User: The target is peptide deformylase from Actinomycetes.

Target sequence: MTVRPIRIFGDPVLRTEADPVTAFDAELRALVADLEDTVRVPGRAGVAAPQIGVSLRAFSYNVAGQVGHMINPVLSDFDGEQDDDEACLSLPGLGFPTKRALSVIARGFDQHGEPLIIEGTGFLARALQHETDHLAGTLYIDTLTGDVRRQALRELRRVRPAPQSR

Starting minibinder: PSKREQLVRNQRIYDENDVGYRAAKRAWDRLAAASIRDGTLKENALALWDLTLLASEHESVRDDARDRMDEIRQQ

The two are predicted to dock like this:
């Protein structure tokens, strides 16, 4: 049980399609504990397993004081639209207007393998879409188009860490 | 510029940036595989950042050109 370091832009694990979970065992429950501890850090709304270096289809969320998780999520029933700033722990210090469905249904399993359904609207719907994208190797900046995408890429070039003198 | 001239220009932009995207992606793939194999991800993090960004930049320009051509063809 620990807060895990967040993998950042460029890390190959963030661009890899995560594997489905096939065993609901003690190792999975340890992963879920780490995901939930990591998402409890103030200001965090979601953490996908790839962001802590584990290429499995699992995430945690922390929205409106509710901490939870989902294993092998599938999204459906996308409806409406919202266009607000979205940010990602793997792209620290950045945020851009990102279009998402206003509502979505996420279906998957809990850490014990029991079926789980989350009906998300607004910010929760944004978090569910954001975290599920990570499991496909997609960063939210990949969904941007036109001027916003160009702006996002310019900002990523500007905020590039300087080479360390060593 | 005519409809045909606009399509030719955008096809050129698309083709050039598709080449750039594929080259950047191949370079990224090689460095990522080497970094994982050799345990050098920390040492190569900035190079991986640069290649990811370069590929994304080419992809953005390529996809914009495709979208413009799609719009022109719909008129």
């Amino acid at each position: 049980m620990t807060v895990r370091p967040i993998r950042i832009f460029g890390d190959p694990v963030l661009r890899t399609e995560a594997d489905p979970v096939t065993a609901f065992d003690a190792e999975l429950r340890a992963l879920v504990a780490d995901l939930e501890d990591t998402v409890r850090v103030p200001g965090r709304a979601g953490v996908a397993a790839p962001q802590i270096g584990v290429s499995l289809r699992a995430f945690s969320y922390n929205v409106a004081g509710q901490v939870g998780h989902m294993i092998n999520p599938v999204l459906s029933d996308f409806d409406g639209e919202q266009d607000d700033d979205e940010a990602c722990l793997s792209l620290p210090g950045l945020g851009f207007p990102t279009k998402r469905a206003l509502s979505v249904i996420a279906r998957g399993f809990d850490q014990h393998g029991e079926p789980l359904i989350i009906e998300g609207t607004g910010f929760l719907a944004r978090a569910l879409q954001h975290e599920t994208d990570h499991l496909a190797g997609t960063l939210y900046i990949d969904t941007l188009t036109g001027d916003v995408r160009r702006q996002a890429l310019r900002e990523l070039r500007r905020v590039r860490p300087a080479p360390q003198s060593r | 510029p005519s409809k045909r001239e606009q399509l030719v220009r955008n096809q050129r932009i698309y083709d050039e940036n598709d080449v750039g995207y594929r080259a950047a992606k191949r370079a990224w793939d090689r460095l990522a595989a080497a970094s994982i194999r050799d345990g050098t991800l920390k040492e190569n993090a900035l190079a991986l950042w640069d290649l990811t960004l370069l590929a994304s930049e080419h992809e953005s320009v390529r996809d914009d050109a495709r979208d413009r051509m799609d719009e022109i063809r719909q008129q």

Model: Every structure and binding effect here is predicted from computer-generated interfaces, not measured.

User: What does D50Q do to the binder's affinity for the target?

Model: It lowers predicted affinity sharply. Asp50, on the binder's second helix, forms a salt bridge with the target's Arg160. With neutral glutamine there, no reliable complex emerges, which suggests the charge pair helps anchor the binder. The starting design remains the template, the best so far and the base for the next swap.

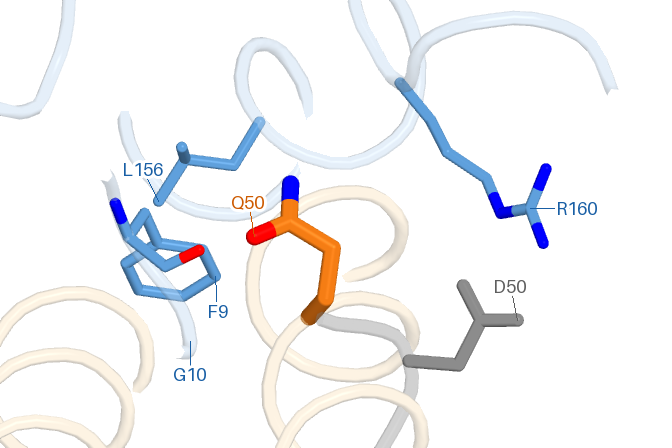
D50Q overlaid on the template's pose near target Arg160, with the old side chain gray, the new one orange and target residues blue. In every panel, a dashed line is a polar contact in that particular model; a bond that most other predictions lack is treated as absent in the text.

User: Would you be able to tell me whether S60Q damages the interface?

Model: Yes, predicted binding suffers. Binder Ser60 hydrogen-bonds to target Arg149. Glutamine keeps that bond and also reaches target Arg150 and Leu153. However, binder Asp63 and Asp64 lose their salt bridges to Arg149 while Glu59 gains one, and binder Leu53 leaves target Phe9. The longer side chain may disturb more than it adds.

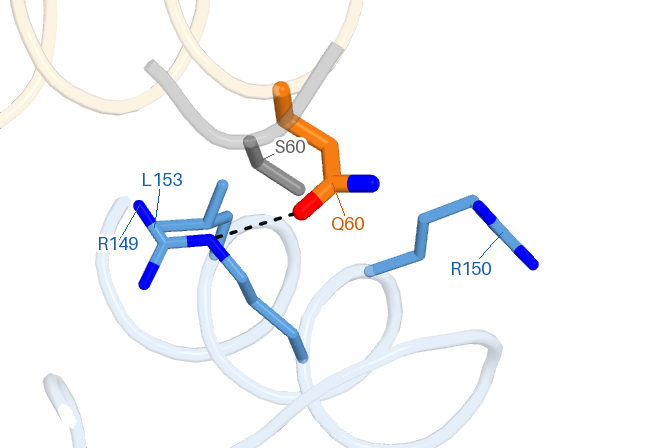
S60Q beside target Arg149, Arg150 and Leu153.

User: Should A32E be avoided?

Model: Yes, modelled binding drops. Ala32, on the binder's first helix, rests against target Pro12. Glutamate still touches that ring, but binder Trp49 loses target Leu156, Glu57 loses target Leu153, and Ser60 loses its hydrogen bond. A new salt bridge from binder Glu59 to target Arg149 does not compensate. A larger polar residue here may shift the whole binder.

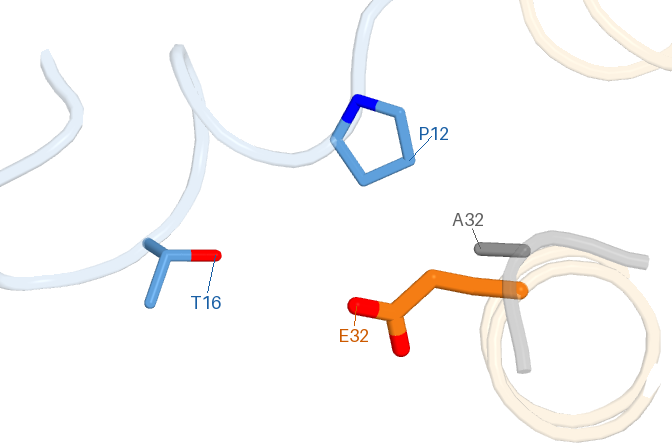
A32E with target Pro12 and Thr16.

User: Is this binder improved by T52I?

Model: It appears not; predicted binding worsens greatly. Binder Thr52 lies against target Phe9, and with isoleucine the binder has no dependable placement. A hydrophobic residue might seem to suit phenylalanine, but target Arg15 is also nearby, so this spot may prefer something small and polar.

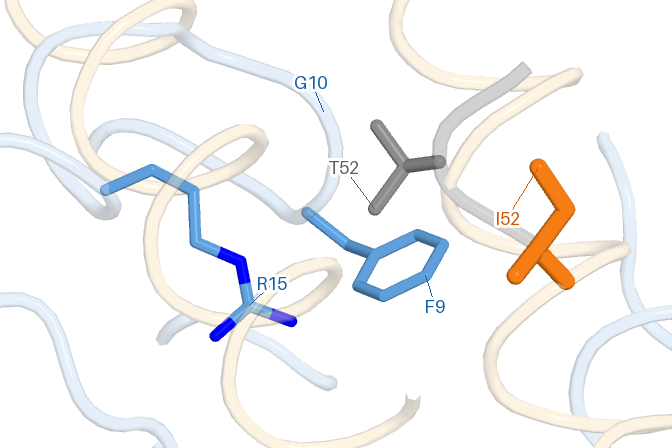
T52I overlaid on the template's pose near target Phe9, Gly10 and Arg15.

User: In what direction, if any, would D50E move binding?

Model: Steeply downward, in the prediction. Glutamate keeps the charge that binder Asp50 offers target Arg160, yet it yields no trustworthy complex. Charge alone is apparently insufficient, and aspartate's shorter reach may matter too.

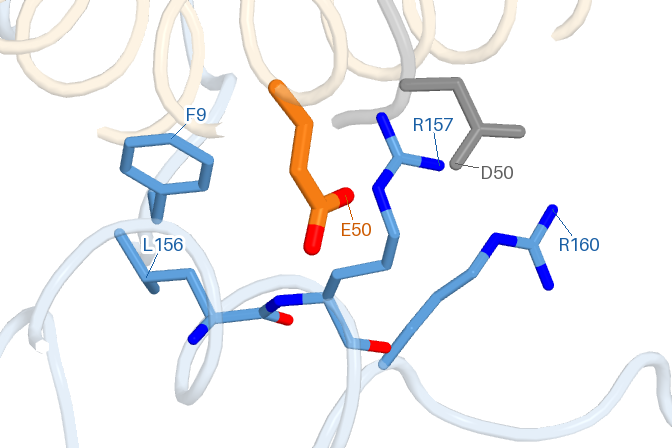
D50E overlaid on the template's pose near target Leu156, Arg157 and Arg160.

User: What does A32Q do to affinity?

Model: It lowers predicted affinity a great deal. The contact between binder Ala32 and target Pro12 gives way to an uncertain binding mode. Since glutamine is neutral, glutamate's charge cannot be the whole problem here. More likely, neither long polar side chain fits where a methyl group meets the proline.

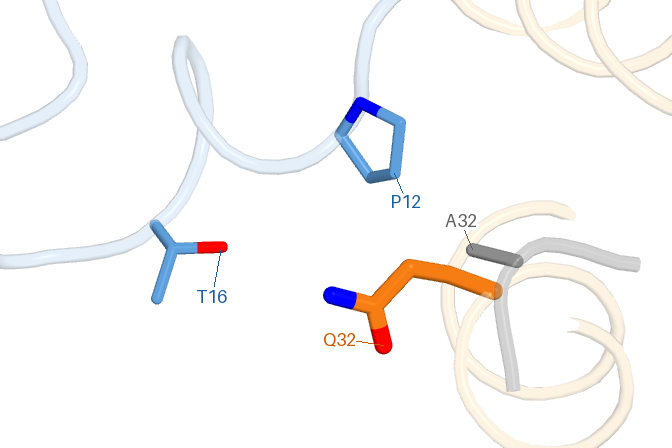
A32Q with target Pro12 and Thr16.

User: Does I36K damage the interface?

Model: Yes, binding likely suffers badly. Ile36, a turn along the binder's helix from Ala32, also covers target Pro12, and the lysine variant finds no convincing fit. A proline ring offers a nonpolar surface and nothing to balance a positive charge, which may explain the loss.

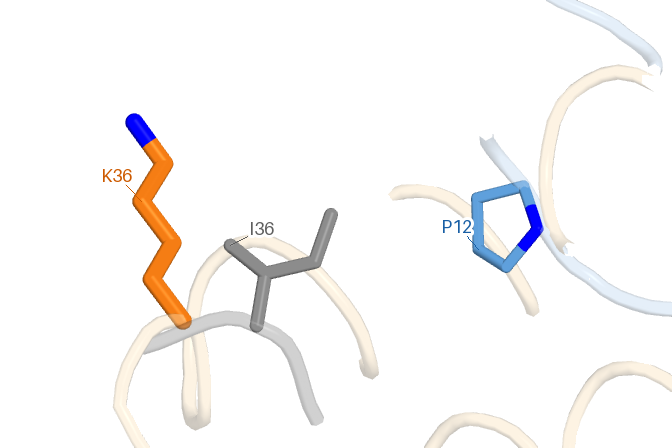
I36K overlaid on the template's pose at target Pro12.

User: Should D63F be avoided?

Model: Yes, computed binding drops. Binder Asp63 forms a salt bridge with target Arg149, whereas phenylalanine only grazes that arginine. Farther away, binder Leu53 loses contact with target Phe9. The aromatic ring seems to add too little to replace the charge pair.

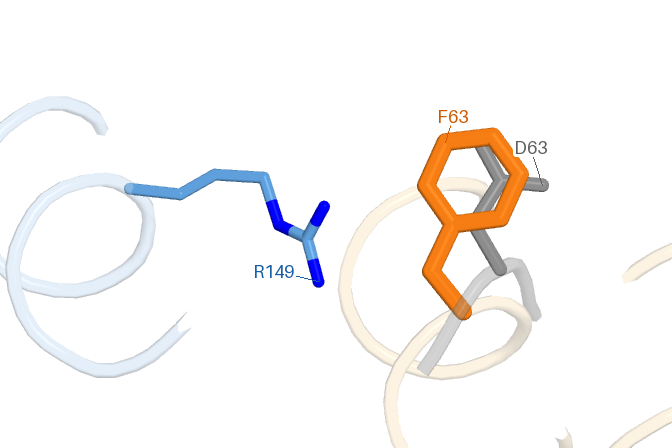
D63F beside target Arg149.

User: Is the binder improved by L41E?

Model: It appears not; predicted binding is far worse. Leu41, on the binder's second helix, joins Ala32 and Ile36 around target Pro12. With glutamate, no well-defined complex forms. The swap puts a charge in a hydrophobic cluster, and nearby target Asp11 might also repel it.

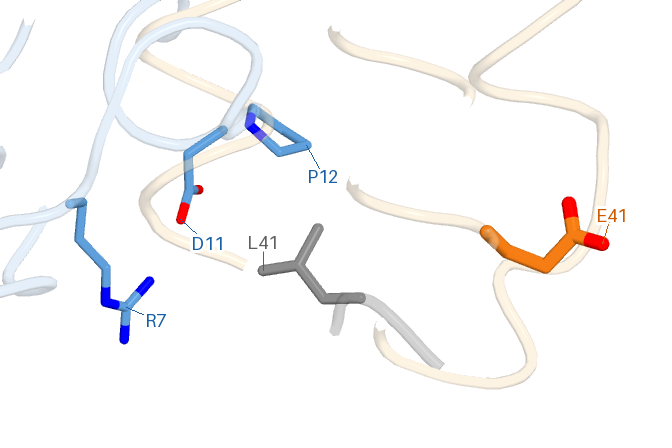
L41E overlaid on the template's pose near target Arg7, Asp11 and Pro12.

User: Which way, if any, would W28Y move binding?

Model: Upward, by prediction. Trp28, on the binder's first helix, leans on target Pro12 and Arg15. Tyrosine keeps the Pro12 contact, gives up Arg15 and hydrogen-bonds to the backbone of target Gly10. At target Arg149, binder Glu59 gains a salt bridge, while Asp64 loses its own and Ser60 loses its hydrogen bond. The new backbone bond plausibly drives the gain by fixing the ring against the target's loop. This design becomes the template.

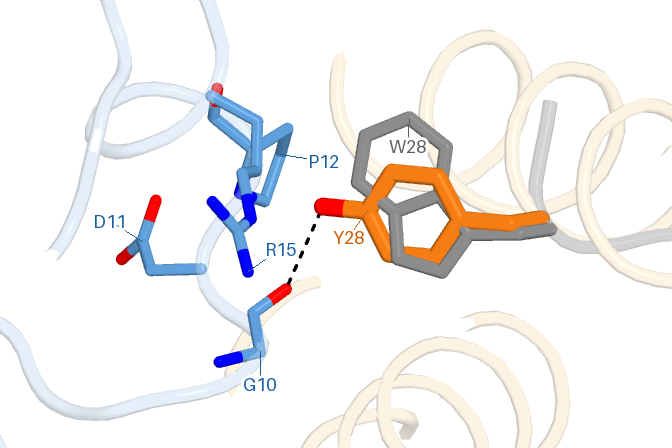
W28Y with target Gly10, Asp11, Pro12 and Arg15.

User: What does L48I do to affinity?

Model: It lowers modelled affinity sharply. Binder Leu48 sits against target Gly10, and so does isoleucine. However, binder Tyr28 loses its hydrogen bond to Gly10, and binder Leu53 slips off target Phe9. Isoleucine branches closer to the backbone, which may upset the close fit around this loop.

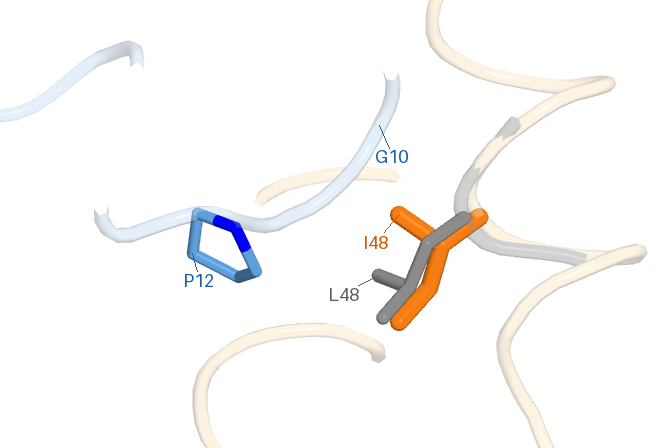
L48I beside target Gly10 and Pro12.

User: Can you tell me whether D50K damages the interface?

Model: Yes, binding is expected to suffer severely. Lysine replaces binder Asp50's salt bridge with a positive charge facing target Arg160, and no credible complex results. Repulsion may contribute, but glutamine and glutamate also fare badly, so the position seems to need both aspartate's charge and its length.

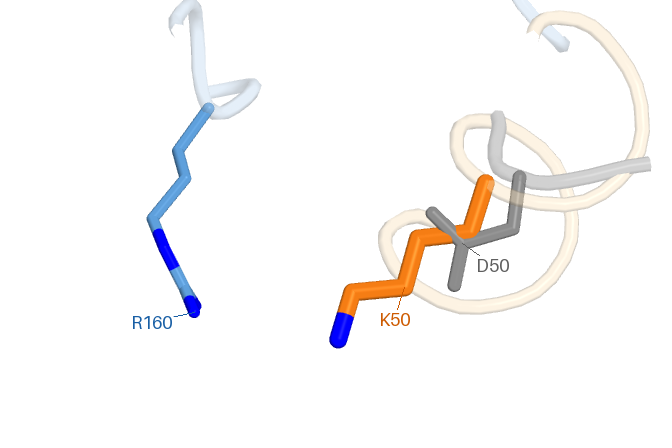
D50K beside target Arg160.

User: Should L53V be avoided?

Model: Yes, predicted binding drops. Binder Leu53 spans target Phe9 and the helix carrying Leu153, Leu156 and Arg157. Valine keeps Phe9 and Arg157 but loses the leucines. It is probably too short to fill this hydrophobic patch.

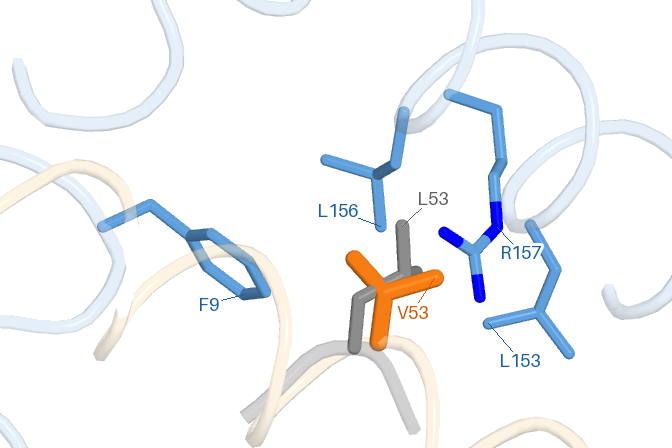
L53V with target Phe9, Leu153, Leu156 and Arg157.

User: Is the binder improved by D64K?

Model: It appears not; computed binding worsens greatly. In the template, binder Asp64 forms a salt bridge with target Arg150. With lysine, the binder's position becomes uncertain, plausibly because a positive charge now faces target Arg149 and Arg150.

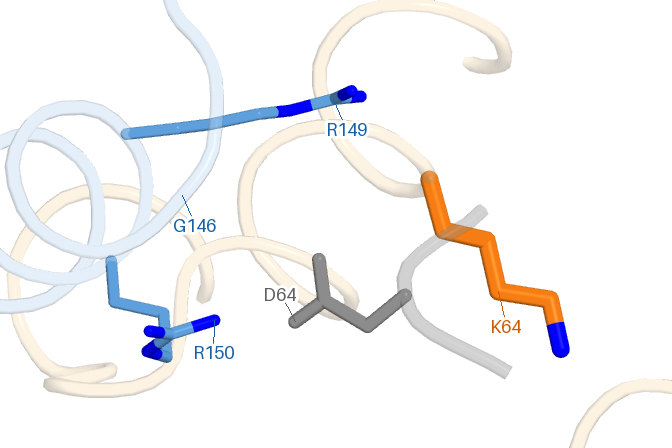
D64K overlaid on the template's pose near target Gly146, Arg149 and Arg150.

User: In what direction, if any, would D63E move binding?

Model: Far downward, as modelled. Glutamate could in principle preserve binder Asp63's salt bridge to target Arg149, yet no reliable arrangement is found. The extra length may be awkward, but the contacts do not explain why it fares worse than phenylalanine did.

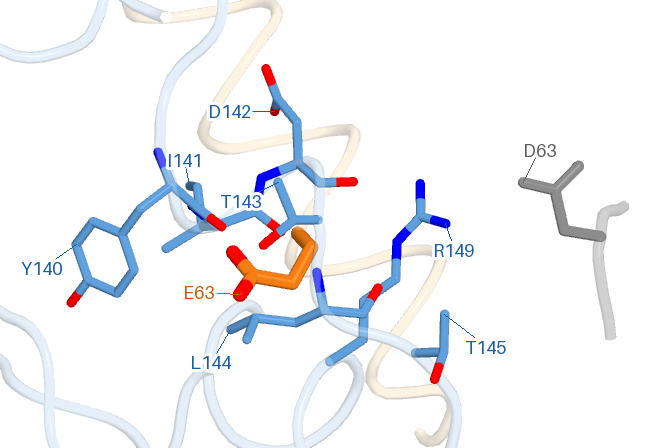
D63E overlaid on the template's pose near target Arg149 and the stretch from Tyr140 to Thr145.

User: What does T52D do to affinity?

Model: It raises predicted affinity greatly. Aspartate keeps binder Thr52's contact with target Phe9 and adds a salt bridge to target Arg15. Binder Tyr28 shifts from target Pro12 to Arg15, binder Leu48 picks up Pro12, and binder Ser56 meets target Leu153. Pairing with the arginine probably explains the gain, and fits the poor result for nonpolar isoleucine. This design, carrying W28Y/T52D, becomes the template.

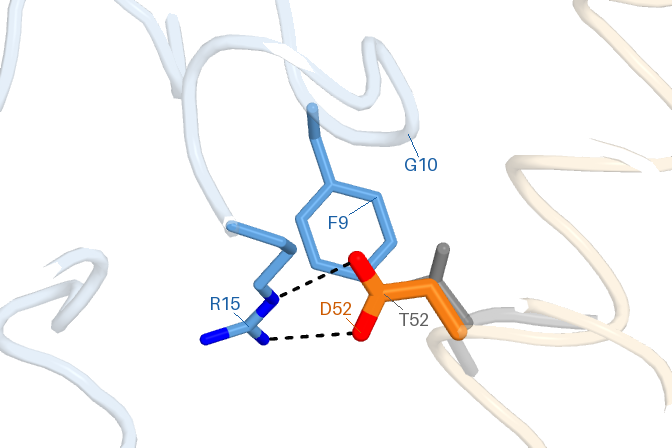
T52D with target Phe9, Gly10 and Arg15.

User: Would you be able to tell me whether W49F damages the interface?

Model: No, predicted binding holds about steady. Binder Trp49 nestles among target Phe9, Leu156, Val159, Arg160 and Pro161, and phenylalanine keeps all but Val159. Binder Asp52 lies closer against target Arg15, while binder Leu48 loses target Gly10. The smaller ring seems to cover enough of the site, but with no clear gain the template keeps tryptophan.

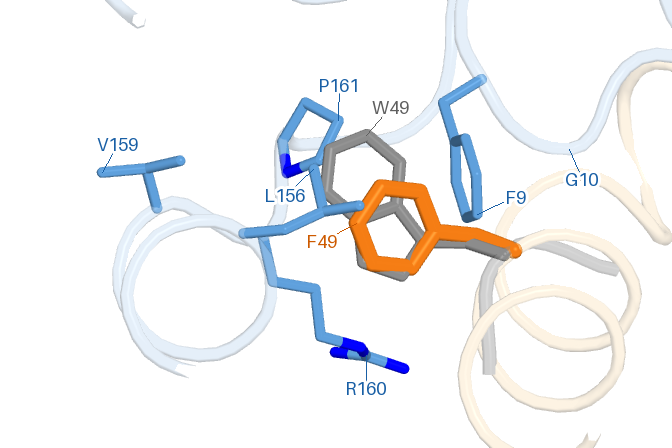
W49F among target Phe9, Leu156, Val159, Arg160 and Pro161.

User: Should Q6M be avoided?

Model: Not necessarily; it is predicted to be roughly neutral. Gln6, early in the binder's first helix, makes no consistent contact with the target, and neither does methionine. The template stays as it is.

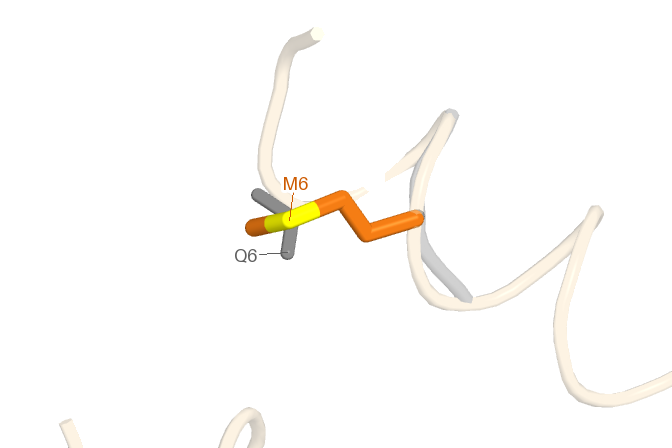
Q6M, with no target residue near enough to be drawn.

User: Which design comes out best, and what does this target want from a binder?

Model: The best is W28Y/T52D, which has a confidently modelled interface and is predicted to bind far better than the starting design.

Final sequence: PSKREQLVRNQRIYDENDVGYRAAKRAYDRLAAASIRDGTLKENALALWDLDLLASEHESVRDDARDRMDEIRQQ

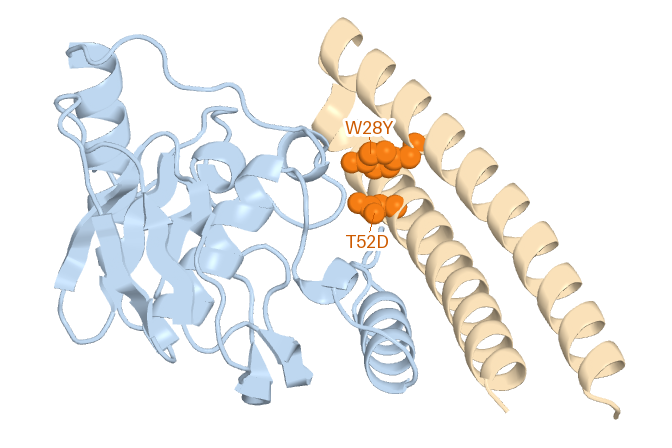
The final complex, with the target pale blue, the binder pale orange and the side chains of W28Y/T52D as orange spheres.

The predictions favor close nonpolar packing bordered by well-placed acids. At the target's loop from Phe9 to Pro12, they favor small Ala32 and hydrophobic Ile36 and Leu41 on the binder, with Leu48 against target Gly10 and Tyr28 bonding to that glycine's backbone. Between the loop and the target's helix, binder position 53 does better with leucine's reach than with valine, while position 49 accepts either tryptophan or phenylalanine.

Around that core, the target presents arginines. Binder Asp52 pairs with target Arg15, Asp50 with Arg160 and Asp64 with Arg150. Binder Glu57 and Glu59 pair with target Arg157 and Arg149, though neither position was varied. Near Arg149, the predictions also prefer binder Ser60 and Asp63 to the replacements tried, even though Asp63's salt bridge is not seen in the final model.

They disfavor long polar or charged side chains around target Pro12, lysine facing the arginines, and isoleucine at binder positions 48 and 52. Even conservative swaps call for care, since lengthening binder Asp50 or Asp63 to glutamate keeps the charge yet sharply weakens predicted binding.